# Redesigning a Minibinder Helix Against Lin0064

Target, the Lin0064 protein from *Listeria* (possibly one domain of it): MLNTVNGELKINDELIVHPEYQFDEFKNTKYYDGQDGIKIIYLEKIQKIDTYHYFVNLFFKEKQLYSVSLINCDQNISESNEIDRKTIHDKILSENGIQNNVSYNWGKIISEYDPRSNISSIDIFYNIR

Starting binder, an 83-residue minibinder: MKVVAEITLEVEQTVKYNGKELEEVVEFEVSFYDDLSVSVYPEAYFYDKEDLTPLELLDLRFMIKAIIRYLEVNYEDVWKELQ

Predicted complex (target, then binder):
Amino acid sequence: MLNTVNGELKINDELIVHPEYQFDEFKNTKYYDGQDGIKIIYLEKIQKIDTYHYFVNLFFKEKQLYSVSLINCDQNISESNEIDRKTIHDKILSENGIQNNVSYNWGKIISEYDPRSNISSIDIFYNIR
Amino acid sequence: MKVVAEITLEVEQTVKYNGKELEEVVEFEVSFYDDLSVSVYPEAYFYDKEDLTPLELLDLRFMIKAIIRYLEVNYEDVWKELQ
Repeated sequence: MLNTVNGELKINDELIVHPEYQFDEFKNTKYYDGQDGIKIIYLEKIQKIDTYHYFVNLFFKEKQLYSVSLINCDQNISESNEIDRKTIHDKILSENGIQNNVSYNWGKIISEYDPRSNISSIDIFYNIR
Repeated sequence: MKVVAEITLEVEQTVKYNGKELEEVVEFEVSFYDDLSVSVYPEAYFYDKEDLTPLELLDLRFMIKAIIRYLEVNYEDVWKELQ
């Protein structure tokens, strides 16, 4: 679960990311499979974070974690109803006391629907030094 | 706001889910504006949707969103590679 005080996100027991997380730290996980130079790392398995299930990707910029994107997949939602996934994401943030599009000293959290790809996601952005 | 340049990028992606592997080519139109902003729009993707489950299609859409984000954040690098 995301700790809004320090920006730590426990994706699973072996993958815990945080502000200033480095690709070299990712290389020490079982999810490393030679992705050196790849900016977007897609976790092949659905991740369980707390009681919900998500597809997850990691976006690195210059070897530093820039963002984590989550899309909930607990419910089967058709392409024409993708806005319903944003509603689910908003509910999850609310249950955790997280206000959408709020900046913290380590980054920010956004729940959005992107009509260009027709996908809703929770995006966690980390400040880049 | 006025478009000052447009390019089309083809991105080859390998989509993996539940042991199924598909190689897809996705086209993105990247527009550069005179206020230094960039917009990215997927033009088409070349895959047979009839062969994919709803979860595989969701996964592919998620990948497309991630590529759009990458291009928006790194447009200078993209432009430089195309010169």

The target offers a strand surface with a greasy, aromatic middle: I40, Y42, F55, F59 and I71, with the polar N57, S67 and S69 among them. Charged groups surround it. E79, E82 and R85 lie on one side, E112 and D123 on another, and K39, K61 and R116 add positive charge. The binder covers this surface mainly with its first helix, where L55, L58 and F62 meet the greasy middle while R61, K65, R69 and E72 reach charged residues. Its first and third strands add smaller contacts.

The structures are predictions, and each verdict on binding is computed from how the modelled interface scores, not measured in a laboratory. Each mutant below is compared with the parent, meaning the best design so far.

## M63H

The M63H edit, in the binder's first helix, is predicted to be advantageous. M63 lay against the target's Y42, and H63 kept that contact. Nearby, the binder's R61 gained contact with E79 and A66 gained contact with Y42. Histidine may suit this spot because its ring is both aromatic and polar, like the tyrosine it faces. M63H was carried forward into the parent.

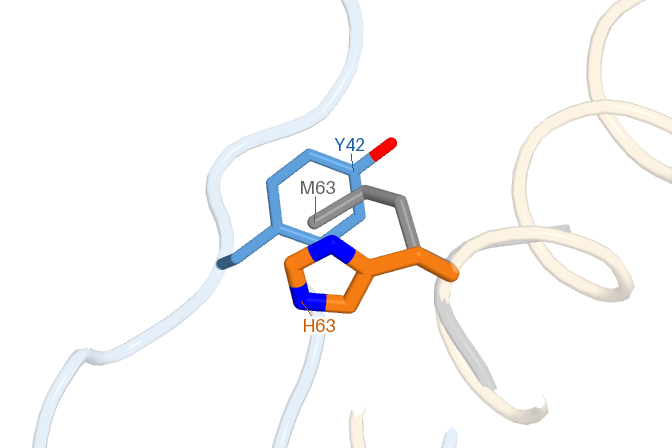
M63H beside the target's Y42, with the old side chain in gray, the new one in orange and the target in blue. In every panel, a dashed line is a polar contact in that particular model; the text follows the consensus of the predictions, so the two can differ.

## A66R

A66R put a long, charged side chain in the middle of the helix, and it is computed to be unfavorable. The parent's small A66 touched I40, Y42 and F59. R66 kept the first two, exchanged F59 for N57, and made no hydrogen bond. Elsewhere Y17 lost I46, H63 lost Y42 and K65 lost S121. The likely cost was fitting a bulky charged group against a largely greasy patch without a polar partner. The parent kept A66.

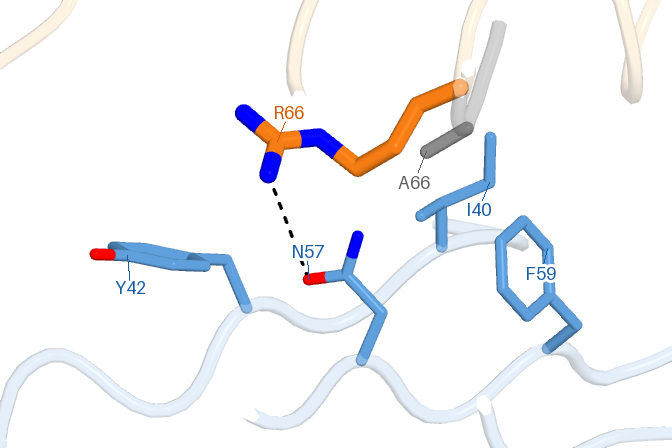
A66R with the target's I40, Y42, N57 and F59.

## L58N, F62M, I64V and K65E

This mutant changed four helix positions together, L58N, F62M, I64V and K65E, and is predicted to be damaging. N58 replaced greasy contacts with a hydrogen bond to R85. M62 held F55 and I71 but lost V56, N57, S69 and L70, and V64 made only slight contact with S117. K65 had paired with E112 and D123, whereas E65 sat near E112 and D114, acid beside acid. That repulsion is a plausible contributor, but the edits came together and the blame cannot be divided. None was kept.

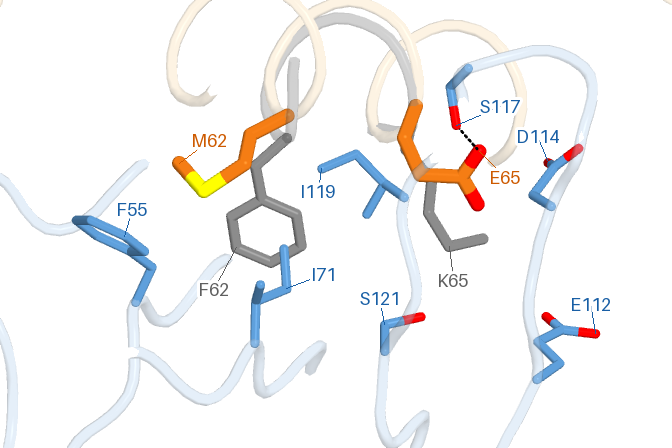
K65E and F62M with the target's F55, I71, E112, D114, S117, I119 and S121.

## R61M, K65R, I68R and E72S

Another four-edit mutant, R61M, K65R, I68R and E72S, is predicted to be strongly damaging. In the parent, R61 bridged to E79 and E82, K65 to E112 and D123, and E72 to R116, while I68 rested on R116. The model of the mutant did not settle on a reliable placement, so its new contacts cannot be read. Two of the edits removed charges that had opposite partners on the target, which may have loosened the complex. The parent stayed as it was.

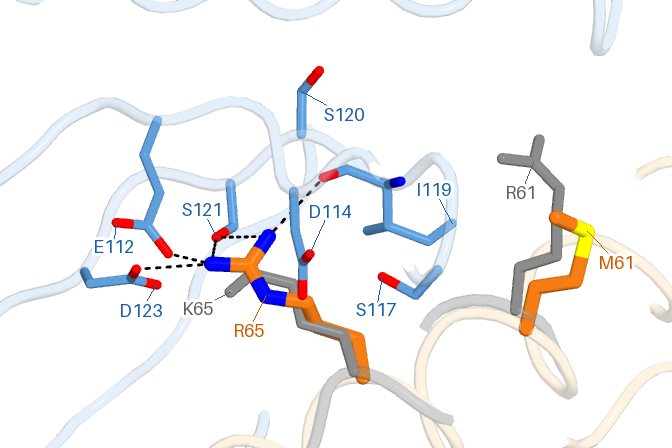
K65R and R61M with the target's E112, D114, S117, I119, S120, S121 and D123.

## D77S

D77S, near the end of the helix, is predicted to be tolerated, with no real change in either direction. D77 only grazed the target's K61, and so did S77. The one other difference was a lost contact between R61 and E79. An edit at such a marginal contact would be expected to matter little. The parent kept D77.

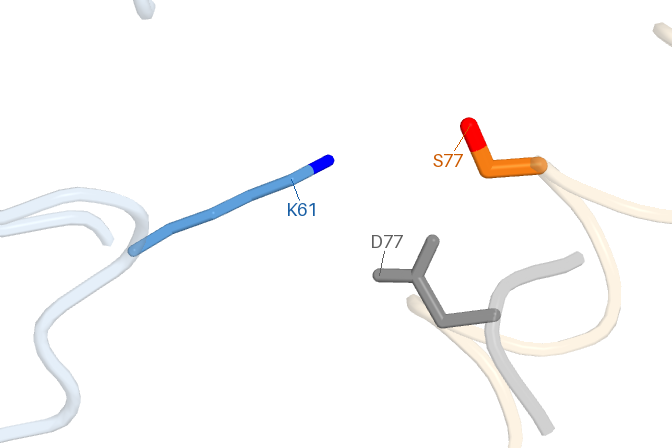
D77S with the target's K61, the old binder laid onto the new pose.

## P42Y

P42Y, in the binder's third strand, is computed to be unfavorable. P42 rested on the target's R116. Y42 of the binder kept that contact, added S117, and formed a side-chain hydrogen bond to the backbone of S117. Yet its neighbors lost ground: V40 its backbone hydrogen bond to R116, Y41 its contact with R116, and I64 its contact with S117. The larger side chain probably gained its own contacts at the expense of those around it. P42 remained in the parent.

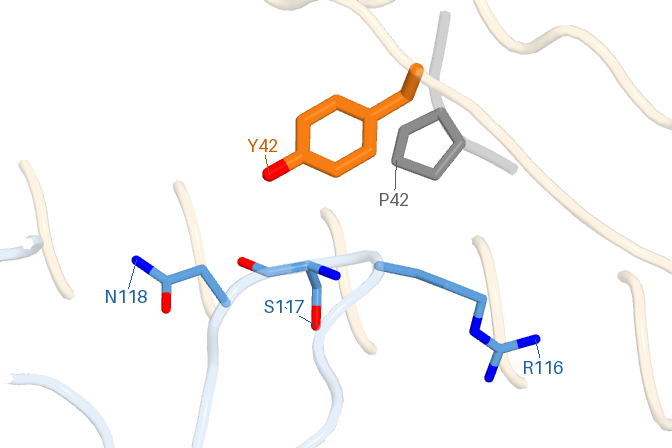
P42Y with the target's R116, S117 and N118.

## I64S

I64S traded a greasy helix residue for a small polar one, and it is predicted to be damaging. I64 sat against the target's S117, which S64 hardly reached. F62 gained contact with Y42, but Y17 lost I46, V40 lost its backbone hydrogen bond to R116, and Y41 lost R116. Serine probably has too little bulk to fill the space isoleucine occupied. I64 was retained.

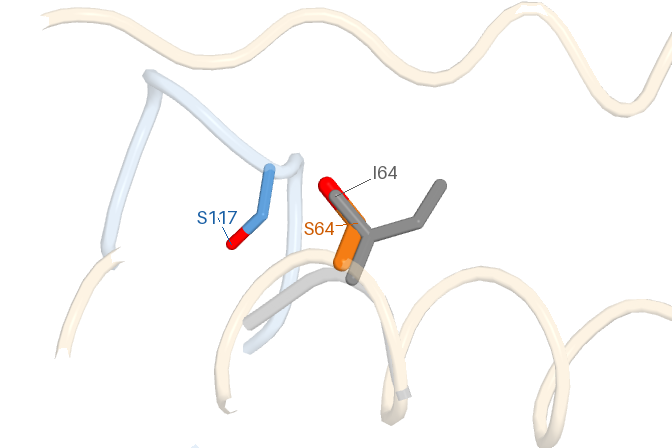
I64S with the target's S117.

## D59Y, A66R, Y70F and N74E

This mutant combined D59Y, A66R, Y70F and N74E along the helix, and is predicted to be advantageous. Y59 kept the contact D59 had with F55. R66 now made hydrogen bonds to N57 and S67, which it had lacked when tried alone. F70 held K39 and I40 and added F59. E74 exchanged a hydrogen bond to Y66 for a salt bridge with K39, a sound pairing of opposite charges. H63 gained a backbone hydrogen bond to Y42, and D77 a salt bridge with K61. The benefit belongs to the set, since no single edit was isolated. All four entered the parent.

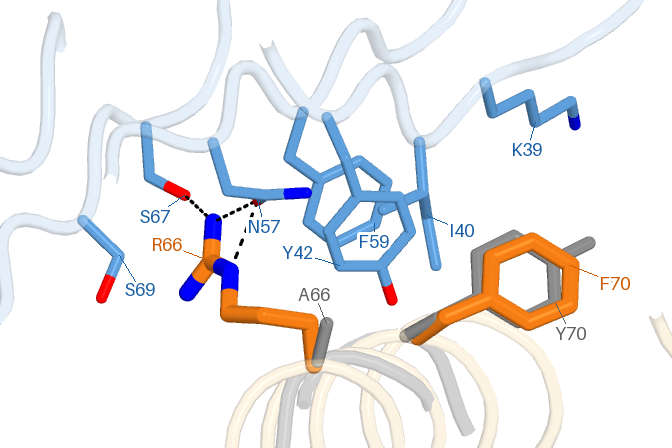
A66R and Y70F with the target's K39, I40, Y42, N57, F59, S67 and S69.

## R61D

R61D reversed the charge at a central helix position and is computed to be strongly unfavorable. R61 had bridged to E79 and E82, touched I119, and made a side-chain hydrogen bond to the backbone of N118, all despite lying near the like-charged R85. D61 held no steady contact with the target. R66 gained a hydrogen bond to S69, but K65 lost S121, and R69 and V73 both lost F59. An acid facing two glutamates is the likely problem. R61 stayed.

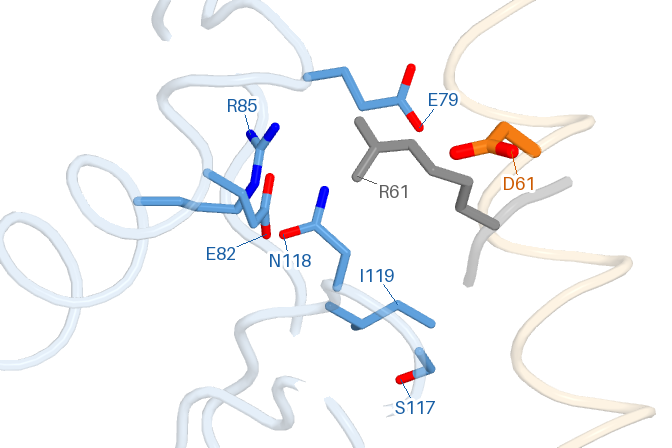
R61D with the target's E79, E82, R85, S117, N118 and I119.

## K65Y

K65Y is predicted to be tolerated, leaving the mutant about level with the parent. K65 made salt bridges with E112 and D123. Y65 made hydrogen bonds to the same two acids and still lay against D114, I119 and S121. Around it, R61 lost E79, and R69 lost F59 and F125 while coming close to the like-charged R116. A tyrosine hydroxyl can apparently stand in for the lysine's charge here. The parent kept K65.

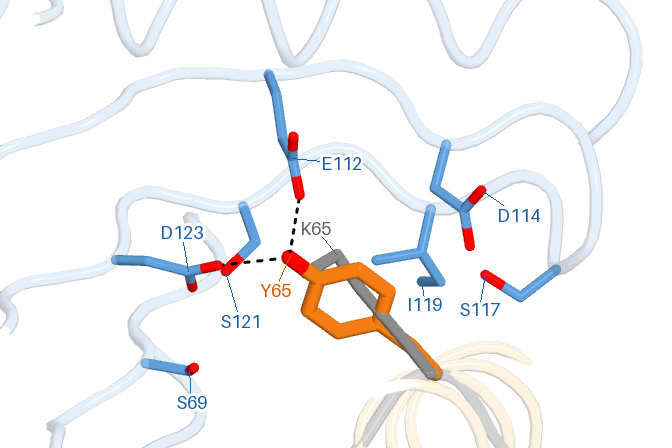
K65Y with the target's S69, E112, D114, S117, I119, S121 and D123.

## Y59L, R61Q, F62N and R66G

The combination of Y59L, R61Q, F62N and R66G is computed to be neutral overall. L59 kept F55. Q61 lost the salt bridges of R61 and only skimmed its surroundings, and G66 gave up the hydrogen bonds of R66. N62 swapped a broad greasy contact for I119 and a hydrogen bond to N57. L57 gained E79, L58 gained I119, and R69 gained a hydrogen bond to S67, while K65 lost its salt bridge with E112, and K16 and N18 lost contacts with E44. So many losses would suggest a worse result, and the contacts do not explain why none appeared. Nothing was carried forward.

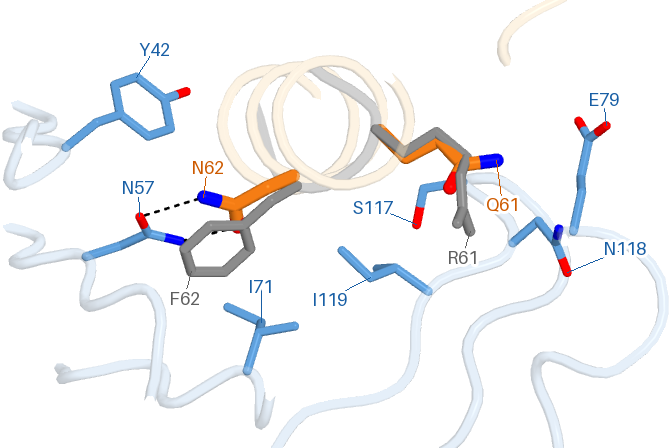
F62N and R61Q with the target's Y42, N57, I71, E79, S117, N118 and I119.

## E72D

E72D shortened an acidic side chain without changing its charge, and it is predicted to be damaging. Both E72 and D72 formed a salt bridge with the target's R116, and no other contact changed. The listed contacts therefore do not account for the result; perhaps the shorter acid holds its partner less comfortably. E72 was kept.

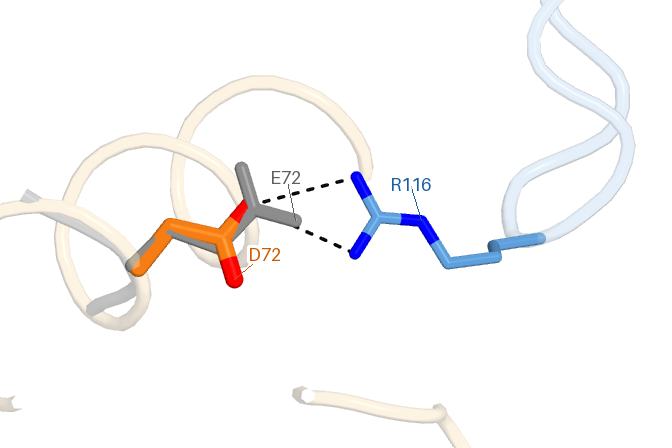
E72D with the target's R116.

## L58I

L58I exchanged one greasy side chain for another of equal size, and is predicted to be tolerated, with little net effect. L58 touched F55, I71 and R85, whereas I58 kept only F55. R66 gained contact with F59, which may have offset part of the loss. The parent retained L58.

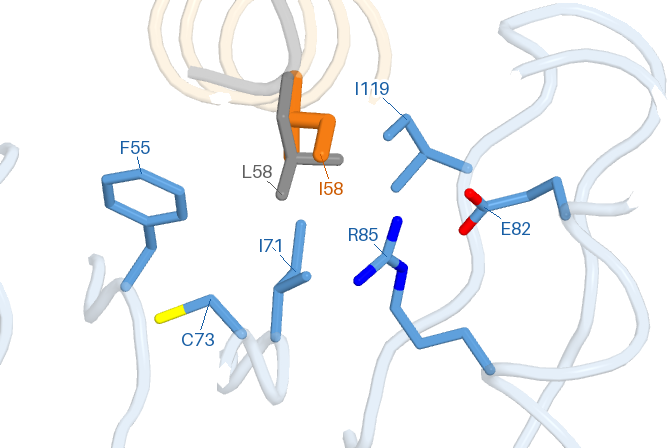
L58I with the target's F55, I71, C73, E82, R85 and I119.

## P54N

P54N, at the start of the helix, is computed to be favorable. P54 only brushed the target's N76. N54 made a hydrogen bond to it and also lay against I77 and S78. L57 gained E79, although R61 lost its salt bridge with E79, and K16 and N18 lost their contacts with E44. A polar side chain facing the polar N76 is a reasonable explanation. P54N joined the parent.

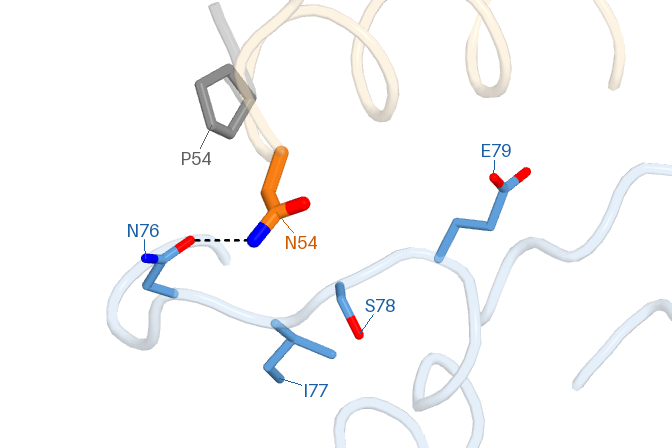
P54N with the target's N76, I77, S78 and E79.

## Y59W

Y59W enlarged an aromatic side chain on the helix, and is predicted to be advantageous. Y59 touched only F55. W59 kept that contact and added Y42 and E44. The larger ring system probably covers more of this partly aromatic patch. Y59W was carried forward.

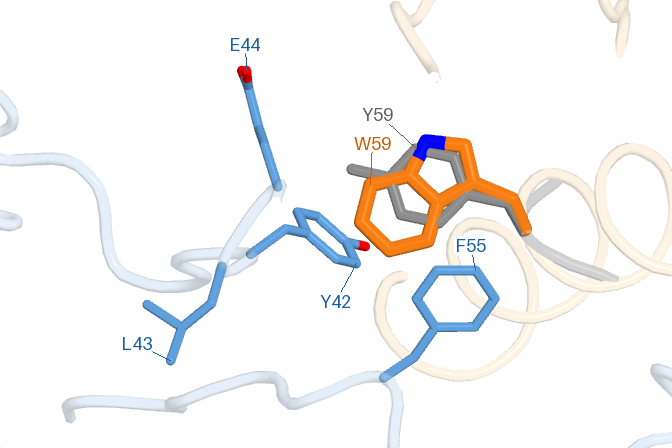
Y59W with the target's Y42, L43, E44 and F55.

## R69L

R69L replaced a charged side chain with a greasy one, and is predicted to be tolerated, its mutant roughly matching the parent. Both R69 and L69 lay against F59 and F125. Y45 gained a hydrogen bond to the backbone of R116, R61 regained its salt bridge with E79, and R66 added a hydrogen bond to the backbone of S67. Since R69 made no salt bridge in this parent, losing its charge may have cost little. R69 stayed.

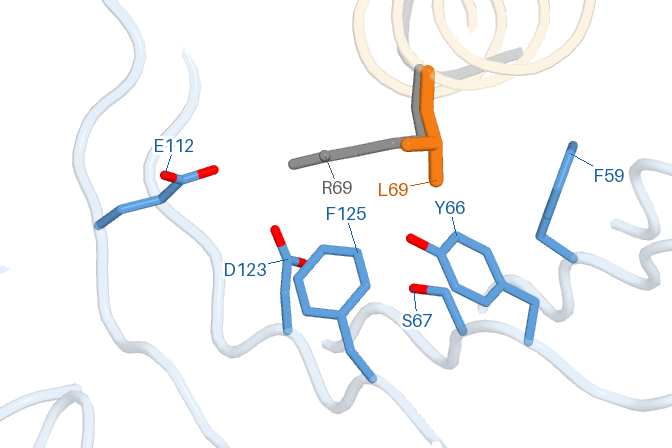
R69L with the target's F59, Y66, S67, E112, D123 and F125.

## The final design

The best design overall is the Y59W mutant, which carries P54N, D59W, M63H, A66R, Y70F and N74E relative to the start. Its binding is predicted to be far better than that of the starting design.

Final binder: MKVVAEITLEVEQTVKYNGKELEEVVEFEVSFYDDLSVSVYPEAYFYDKEDLTNLELLWLRFHIKRIIRFLEVEYEDVWKELQ

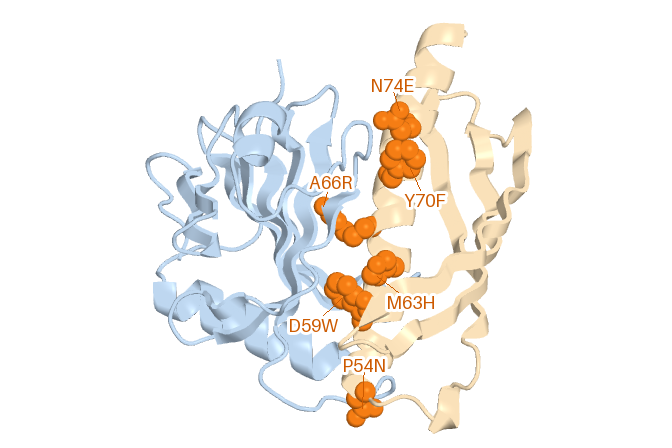
The final complex, with the target in pale blue, the binder in pale orange and the side chains that differ from the start as orange spheres.

## What this target wants from a binder

The predictions favor a helix that sets greasy and aromatic side chains against the target's strand surface and charged ones against its rim. Position 59 favors a large aromatic, with tryptophan ahead of tyrosine. Position 58 accepts leucine or isoleucine, and position 64 favors isoleucine over serine. Histidine is preferred to methionine at 63, beside Y42, and asparagine to proline at 54, beside N76.

Charge should complement the target. Position 61 faces E79 and E82, where arginine serves well and aspartate is strongly disfavored. Position 65 faces E112 and D123 and accepts lysine or tyrosine; glutamate there appeared only in a damaging group, so the warning against it is tentative. Position 72 favors glutamate, opposite R116, over even the shorter aspartate. Position 69 tolerates leucine as well as arginine.

Some lessons depend on context. Arginine at 66 was unfavorable alone but part of a favorable set with Y59, F70 and E74, whose separate contributions remain unknown. The broad contact of F62 looks valuable, yet a group containing F62N was neutral, so its importance is unproven. The predictions also advise against bulk at position 42 of the binder, where a tyrosine's new contacts came with losses among its neighbors.